# A minibinder against a thermonuclease family protein

A tyrosine, set among arginines in a loop, is the most distinctive residue of the binding site on this thermonuclease family protein from Actinomycetota. The binder is a helical miniprotein of 91 residues. All structures and binding effects are computational predictions, and none comes from experiment.

Target sequence: MKRLLVLTLLLTGCGGGVRNAARVERVVDGDTIVVRVDGRSERVRYIGVDTPESVKPGVRVQCFAKSAAKENAKLVLGRDVRLEYDAEARDRYGRLLAYVWRGDLLVNAELVRLGYGKPLEIAPNLAHAAELRQLAAAAKRDHRGLWSRC

Starting binder sequence: MSELEEFLKKFNATKKEFNEFFEENSEELNKLADKAEKKMYKDHGLEMPTDPISGVKFSEKDPDKDFPDGEYGKEMNKLFKKWLKEYRKKQ

Predicted complex (target, then binder):
């Protein structure tokens, strides 16, 4: 007997604007990656997360910065991710601003939960702000990551 | 008003136009960003990380120092202004 072929027709993203399926090619630091999306290489800055700065002109390497970058790489490097955009899709430098999903894992939230980054609330991109704030409070209370070693 | 909206006000431009600028010019803009990042490392006596296991590269210049006076920012602004003229002729 013939099985019904369910053709899953992906009709998303045909209306212009920024595509959301991406391959992580490089980790820049704890809150910034380079991805391949819609055939383009794009720098992505994680919304709502501020990780310690690892390299910045005139600034010392911040406490826990290399650990945050390594954890971010462990989570996403070489993997397929989904980019969830908020009210503003780019910053003034042209980086994509996104919540980054690996399957059901919200990477932005996981970094905060483990104590690799602090919440960073910049209007109008506040869709997950309450969740990130709660996770940071728990990480601080439980002395995770930067909350114990800094 | 967001920092992006304040920036775009200087060009009398929209977020849609800015997004399309980056989508149409991504290869050139990435080359400019890479060149600026490499120069920043060199100017500070640093070597740009290339080991994928290290995974750590300069994430960005200080926003207050890079824009509008940084090399990337200056070149991007010139390209955006030129691109806007041509884009609007097609509309």
């Amino acid at each position: 007997m013939k099985r019904l072929l369910v053709l899953t027709l992906l009709l998303t993203g045909c209306g212009g604007g920024v595509r959301n399926a991406a391959r992580v090619e490089r980790v820049v630091d704890g809150d910034t990656i380079v991805v391949r999306v819609d055939g383009r290489s794009e720098r992505v800055r994680y919304i709502g997360v501020d990780t310690p700065e690892s390299v910045k002109p005139g600034v010392r390497v911040q406490c826990f910065a290399k650990s945050a970058a390594k954890e971010n790489a462990k989570l996403v490097l070489g993997r397929d991710v989904r980019l969830e955009y908020d009210a503003e899709a780019r910053d003034r430098y042209g980086r994509l601003l996104a919540y980054v999903w690996r399957g059901d894992l919200l990477v932005n939230a996981e970094l905060v939960r483990l104590g690799y980054g602090k919440p960073l609330e910049i209007a109008p991109n506040l869709a997950h702000a309450a969740e990130l704030r709660q996770l940071a409070a728990a990480a601080k209370r439980d002395h995770r990551g930067l909350w114990s070693r800094c | 008003m967001s920092e992006l909206e304040e920036f775009l006000k200087k060009f009398n431009a929209t977020k849609k136009e800015f997004n399309e600028f980056f989508e149409e010019n991504s290869e050139e803009l990435n080359k400019l960003a890479d060149k600026a990042e490499k120069k920043m490392y060199k100017d500070h006596g640093l070597e740009m990380p290339t080991d994928p296991i290290s995974g750590v590269k300069f994430s960005e210049k200080d926003p207050d120092k890079d824009f509008p006076d940084g090399e990337y920012g200056k070149e991007m602004n010139k390209l955006f202004k030129k691109w806007l003229k041509e884009y609007r002729k097609k509309q």

Each candidate is made from, and compared with, the running best, initially the starting binder. Residues belong to the binder unless identified as the target's.

## Around the target's tyrosine loop

The first candidate carries the loop change P63D and is expected to be a much stronger binder. P63 rests against target Y93, whereas D63 has no stable partner. Elsewhere, S54 gains a hydrogen bond to target R26 and packing with target V28, and K57 meets target D31. Removing the rigid proline may let the loop settle more favorably. This candidate becomes the running best.

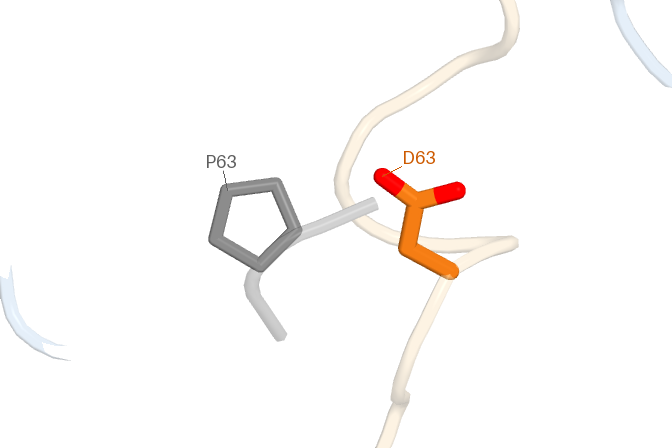
P63D, with the old binder laid onto the new pose, shows the old side chain in gray and the new in orange; target residues, blue in close-ups, are too distant to draw here. Dashes in these pictures mark polar contacts in a single prediction; the description keeps to bonds found in a majority of the models.

With Y72L in helix 3, predicted affinity falls sharply. Y72 lies against target Y93 and hydrogen bonds to its backbone, while leucine holds no lasting contact. The pose shifts: M76 reaches target Y93, but E23 leaves target R40 and S54 loses contacts with target R26 and V28. The tyrosine probably helps orient the binder, and it is retained.

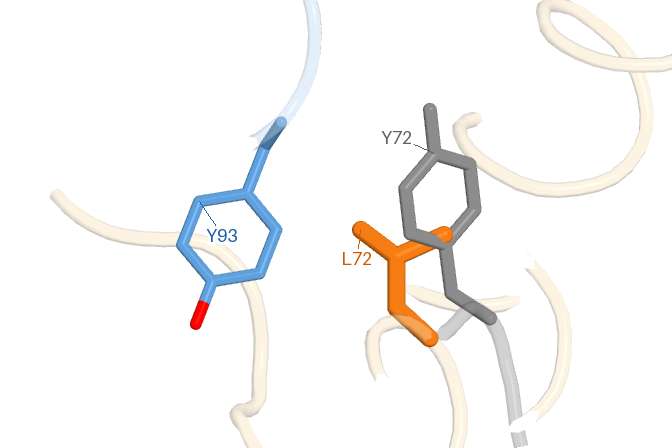
Y72L is shown beside target Y93.

Together, K15Q in helix 2, D63F in the loop and M76L in helix 3 are expected to enhance affinity. Q15 gives up the lysine's salt bridge to target E88, F63 restores packing with target Y93, and L76, like the methionine, only grazes target R92 and Y93. F18 also gains contact with target R90. The new aromatic contact is a plausible contributor, although no change is isolated. All three pass into the running best.

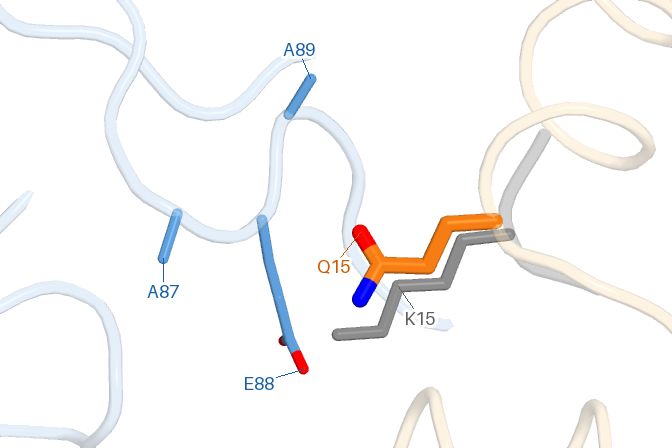
K15Q is shown with target A87, E88 and A89.

## The helices and the target's arginines

E37Q in helix 2 gives a poorer predicted binder. E37 forms salt bridges with target R26 and R43, whereas glutamine offers only a hydrogen bond to the latter. S54 also loses its hydrogen bond to target R26. Since the two side chains are similar in size, the missing negative charge is the likely cause, and E37 stays.

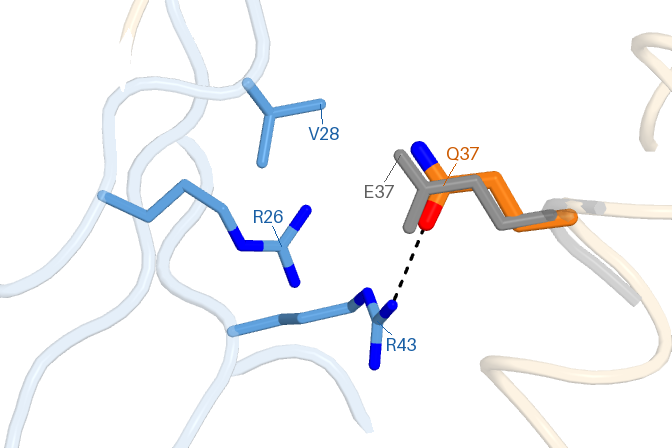
E37Q is shown with target R26, V28 and R43.

A candidate combining D34E and E37D in helix 2 with Y72F in helix 3 is expected to be a weaker binder. E34 loses the aspartate's salt bridge to target R43, and the shorter D37 reaches that arginine but no longer target R26. F72 still lies against target Y93 but lacks the hydroxyl for the backbone hydrogen bond. Each conservative change thus removes a polar interaction, and any could contribute. None is kept.

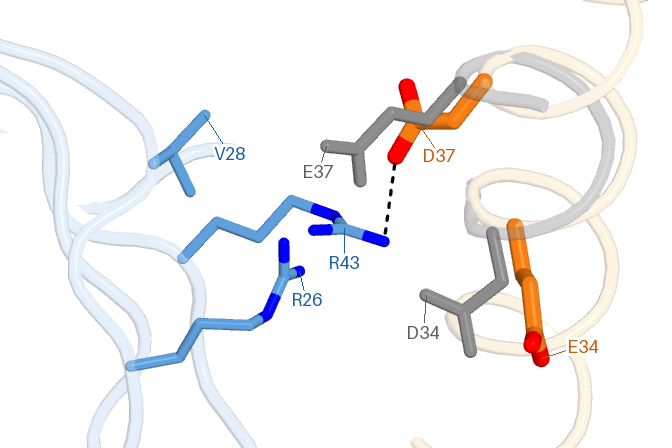
E37D and D34E are shown with target R26, V28 and R43.

E3R, N30L and Y72W, in helices 1, 2 and 3 respectively, are expected to reduce affinity greatly. No reliable pose emerges, so only the old contacts can be read. E3 pairs with target R92, while N30 and Y72 hydrogen bond to the backbone of target S41 and Y93, respectively. Charge reversal and disrupted hydrogen bonding may both matter, and the candidate is set aside.

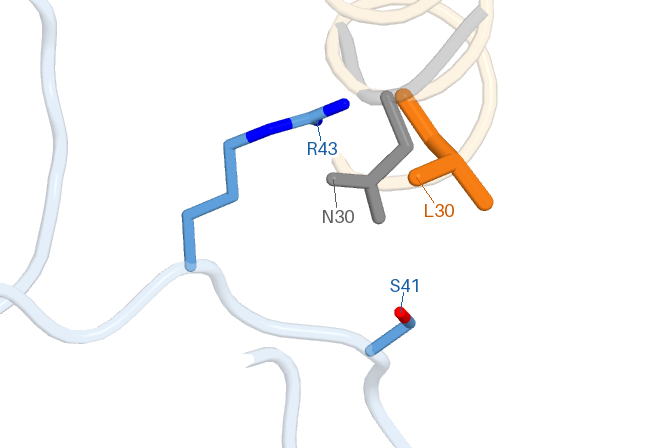
N30L, with the variant laid onto the earlier design's pose, is shown near target S41 and R43.

## The binder's long loop and neighboring helices

The loop change V56R makes a far poorer predicted binder. Valine only brushes target V28, D29 and S54, whereas arginine settles against target V28. Contacts appear with target K56 and P57, but F18 loses target R90 and G94, and N30 loses its packing with target S41. Accommodating the long, charged side chain may unseat helix 2. V56 remains.

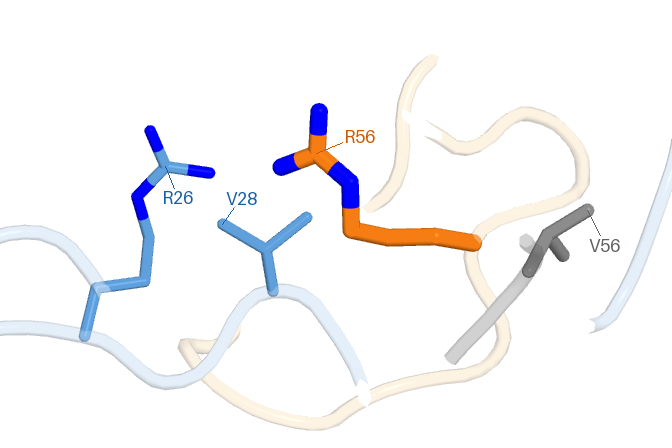
V56R, with the old binder laid onto the new pose, is shown near target R26 and V28.

Predicted affinity falls steeply when E37D in helix 2 accompanies the loop changes S54I and F67N. D37 again misses target R26, although D34 now pairs with it. I54 keeps contact with target V28 but loses the serine's hydrogen bonds to target R26 and V27. N67 gives up the phenylalanine's packing against target R92 and Y93. With losses on both sides of the site, no single cause stands out, and the running best is unchanged.

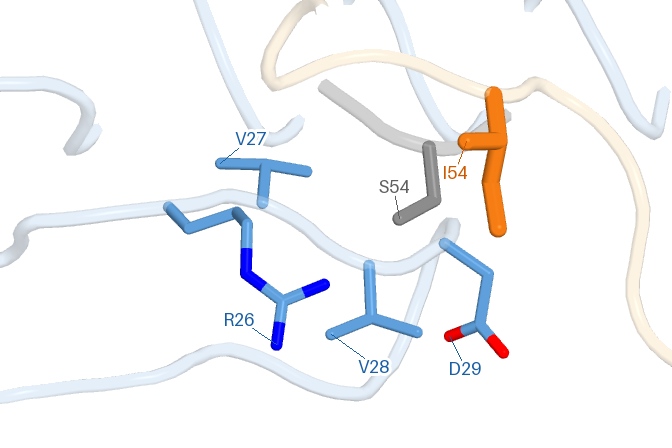
S54I is shown with target R26, V27, V28 and D29.

E3L in helix 1 leaves predicted affinity about the same. Leucine loses the salt bridge with target R92 but still lies against it, suggesting that this charge pair adds little net benefit. The change is not adopted.

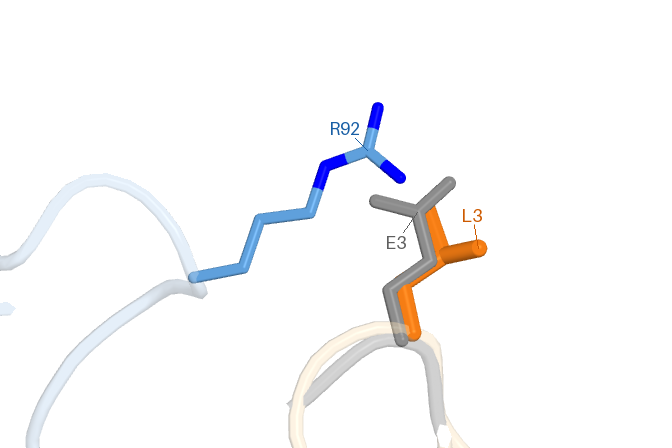
E3L is shown beside target R92.

The candidate with E23D in helix 2 and I53F and F58Y in the loop is expected to be a much weaker binder. Where E23 rests on target R40, D23 forms salt bridges with target R40 and R90 but also approaches the like-charged target E42. F53 preserves packing with target A73 and L77, and Y58 loses a marginal contact with target E53. S54 loses its hydrogen bonds to target R26 and V27, which, with the repulsion, may outweigh the new charge pairs. The changes are dropped.

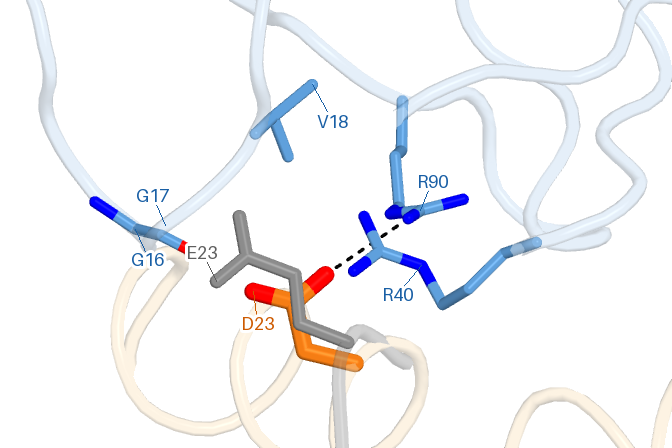
E23D is shown with target G16, G17, V18, R40 and R90.

F18L, S26R and A33D, all in helix 2, are expected to reduce affinity substantially. The variant cannot be placed with confidence. In the running best, F18 spans target R90, R92 and G94, S26 meets target R40, and A33 skims target R43. A lost aromatic surface and an arginine introduced beside target R40 are both possible liabilities. None of the changes is carried forward.

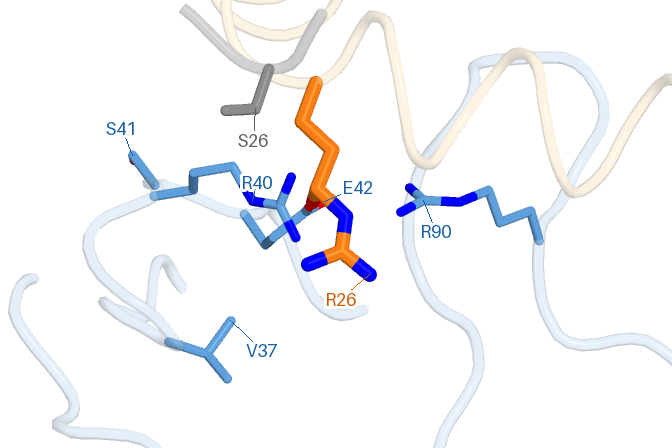
S26R is shown with target V37, R40, S41, E42 and R90.

Combining L4R in helix 1 with K57N and F67D in the loop yields a much poorer predicted binder. R4 adds a salt bridge to the existing packing with target E88. However, K57's salt bridges to target D31 and D50 and its hydrogen bond to the backbone of target T51 give way to a hydrogen bond from N57 to target R95. D67 loses target R92 and Y93, and the pose shifts. The loop losses probably dominate, and the candidate is discarded.

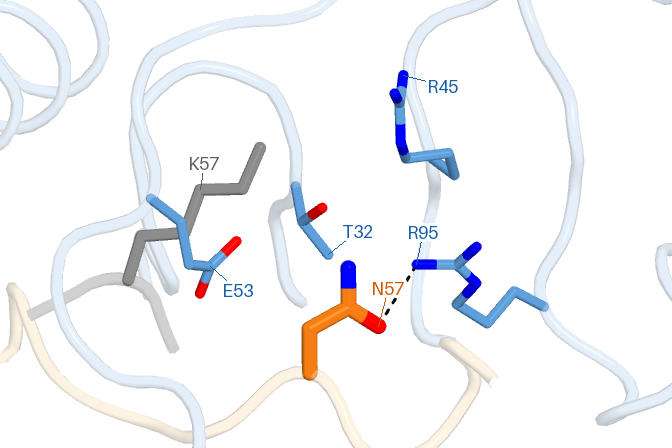
K57N, with the old binder laid onto the new pose, is shown near target T32, R45, E53 and R95.

With S54Y in the loop, predicted affinity is essentially unchanged. Tyrosine preserves the hydrogen bond to target R26, the backbone pairing with target V27 and the contact with target V28. Its added packing against target R26 brings no evident benefit, so serine stays.

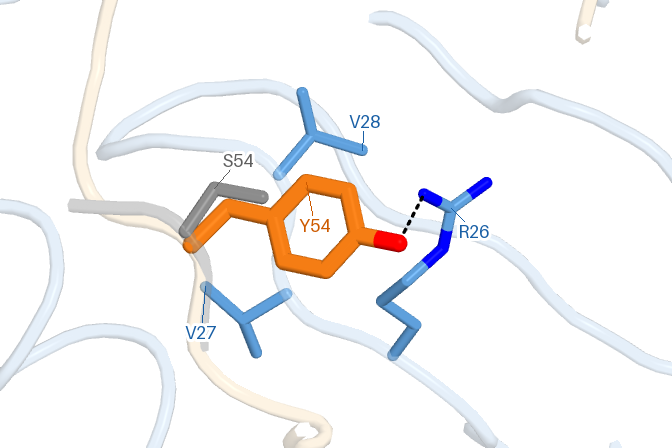
S54Y is shown with target R26, V27 and V28.

The adjacent change G55Q gives a comparable predicted binder. The backbone hydrogen bond to target S54 persists, and the new side chain reaches target K66, A69 and K70. Meanwhile, binder S54 trades its hydrogen bond to target R26 for one to the backbone of target V28, and K57 loses packing with target D31. Gains and losses may cancel, and glycine is retained.

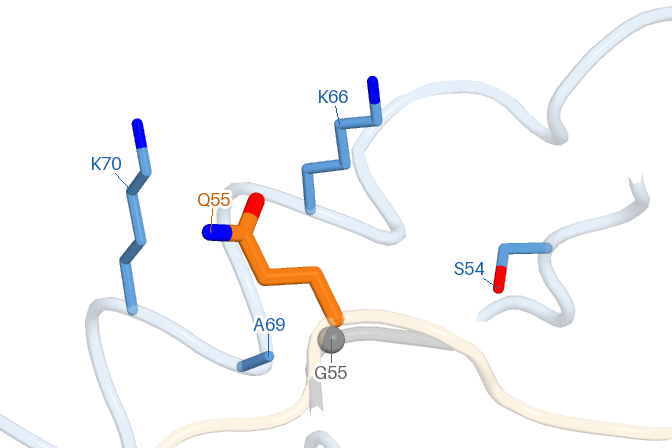
G55Q is shown with target S54, K66, A69 and K70.

S59K, further along the loop, is expected to reduce affinity. Serine scarcely reaches target E53, while lysine lies against it and forms a salt bridge. These contacts do not explain the decline. S59 stays.

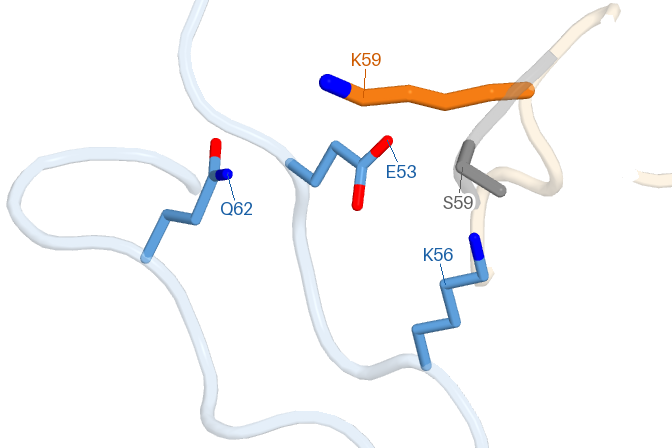
S59K is shown with target E53, K56 and Q62.

## The target's strands and the flank of its tyrosine loop

Predicted affinity falls markedly with S2T near the amino terminus and Q15E and N30M in helix 2. T2 keeps the hydrogen bond to target E88 and adds packing, while position 15 remains peripheral, though now acidic near that glutamate. M30 spreads over target S41, E42 and R43 but cannot make the asparagine's hydrogen bond to the target backbone. That loss may contribute, though it is not isolated. The running best stands.

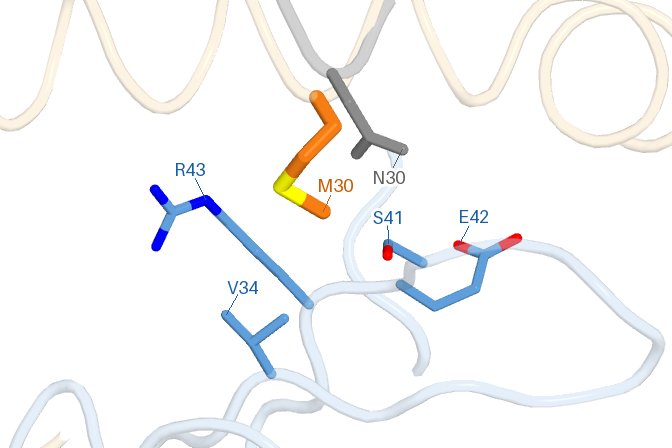
N30M is shown with target V34, S41, E42 and R43.

A candidate carrying F7Q in helix 1, E37Q in helix 2 and F67W in the loop is expected to be a far weaker binder. Q7 largely loses the phenylalanine's contact with target R92, and Q37 forfeits the salt bridges to target R26 and R43. W67 still covers target R92 and Y93, but S54 disengages from target R26, V27 and V28. The decline exceeds that for E37Q alone, suggesting a further cost from one or both accompanying changes. None is kept.

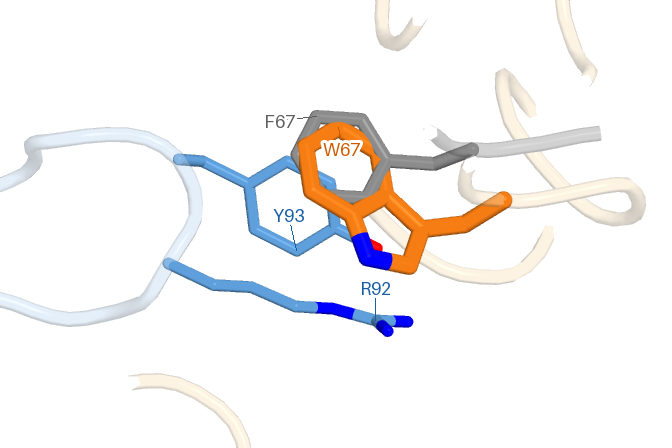
F67W is shown with target R92 and Y93.

## The whole interface

The best design overall carries K15Q, P63F (by way of aspartate) and M76L. It is expected to be a much stronger binder than the starting design, and its interface is modelled with confidence.

Final binder sequence: MSELEEFLKKFNATQKEFNEFFEENSEELNKLADKAEKKMYKDHGLEMPTDPISGVKFSEKDFDKDFPDGEYGKELNKLFKKWLKEYRKKQ

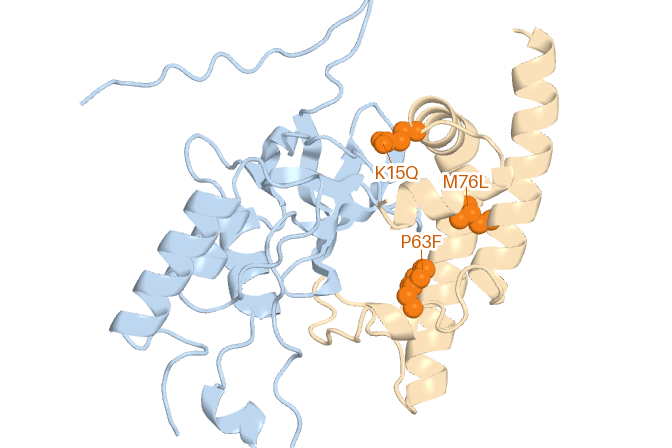
The final complex is shown with the target in pale blue, the binder in pale orange and side chains that differ from the start as orange spheres.

The predictions favor aromatic side chains around the target loop from R90 to G94. Y72, which combines ring packing with a hydrogen bond to the target backbone, has the most direct support. F7, F18, F63 and F67 complete this surface, although their evidence comes from combined changes. At position 63, designs with either aspartate or phenylalanine fare better than the one with proline.

Along the target's strands, the predictions favor glutamate at 37, with the charge and reach to engage target R26 and R43. Combined changes more tentatively support D34 beside target R43, N30 as a hydrogen bond partner for the backbone of target S41, and K57 against target D31 and D50. Position 54 accepts serine or tyrosine, both of which preserve hydrogen bonds to target R26 and V27, while leucine at 3 and glutamine at 55 are tolerated without gain.

The predictions disfavor leucine at 72, a neutral amide at 37, arginine at 56 and lysine at 59. Added packing or a new salt bridge does not by itself raise predicted affinity, so each change is best judged by what it preserves across the whole interface.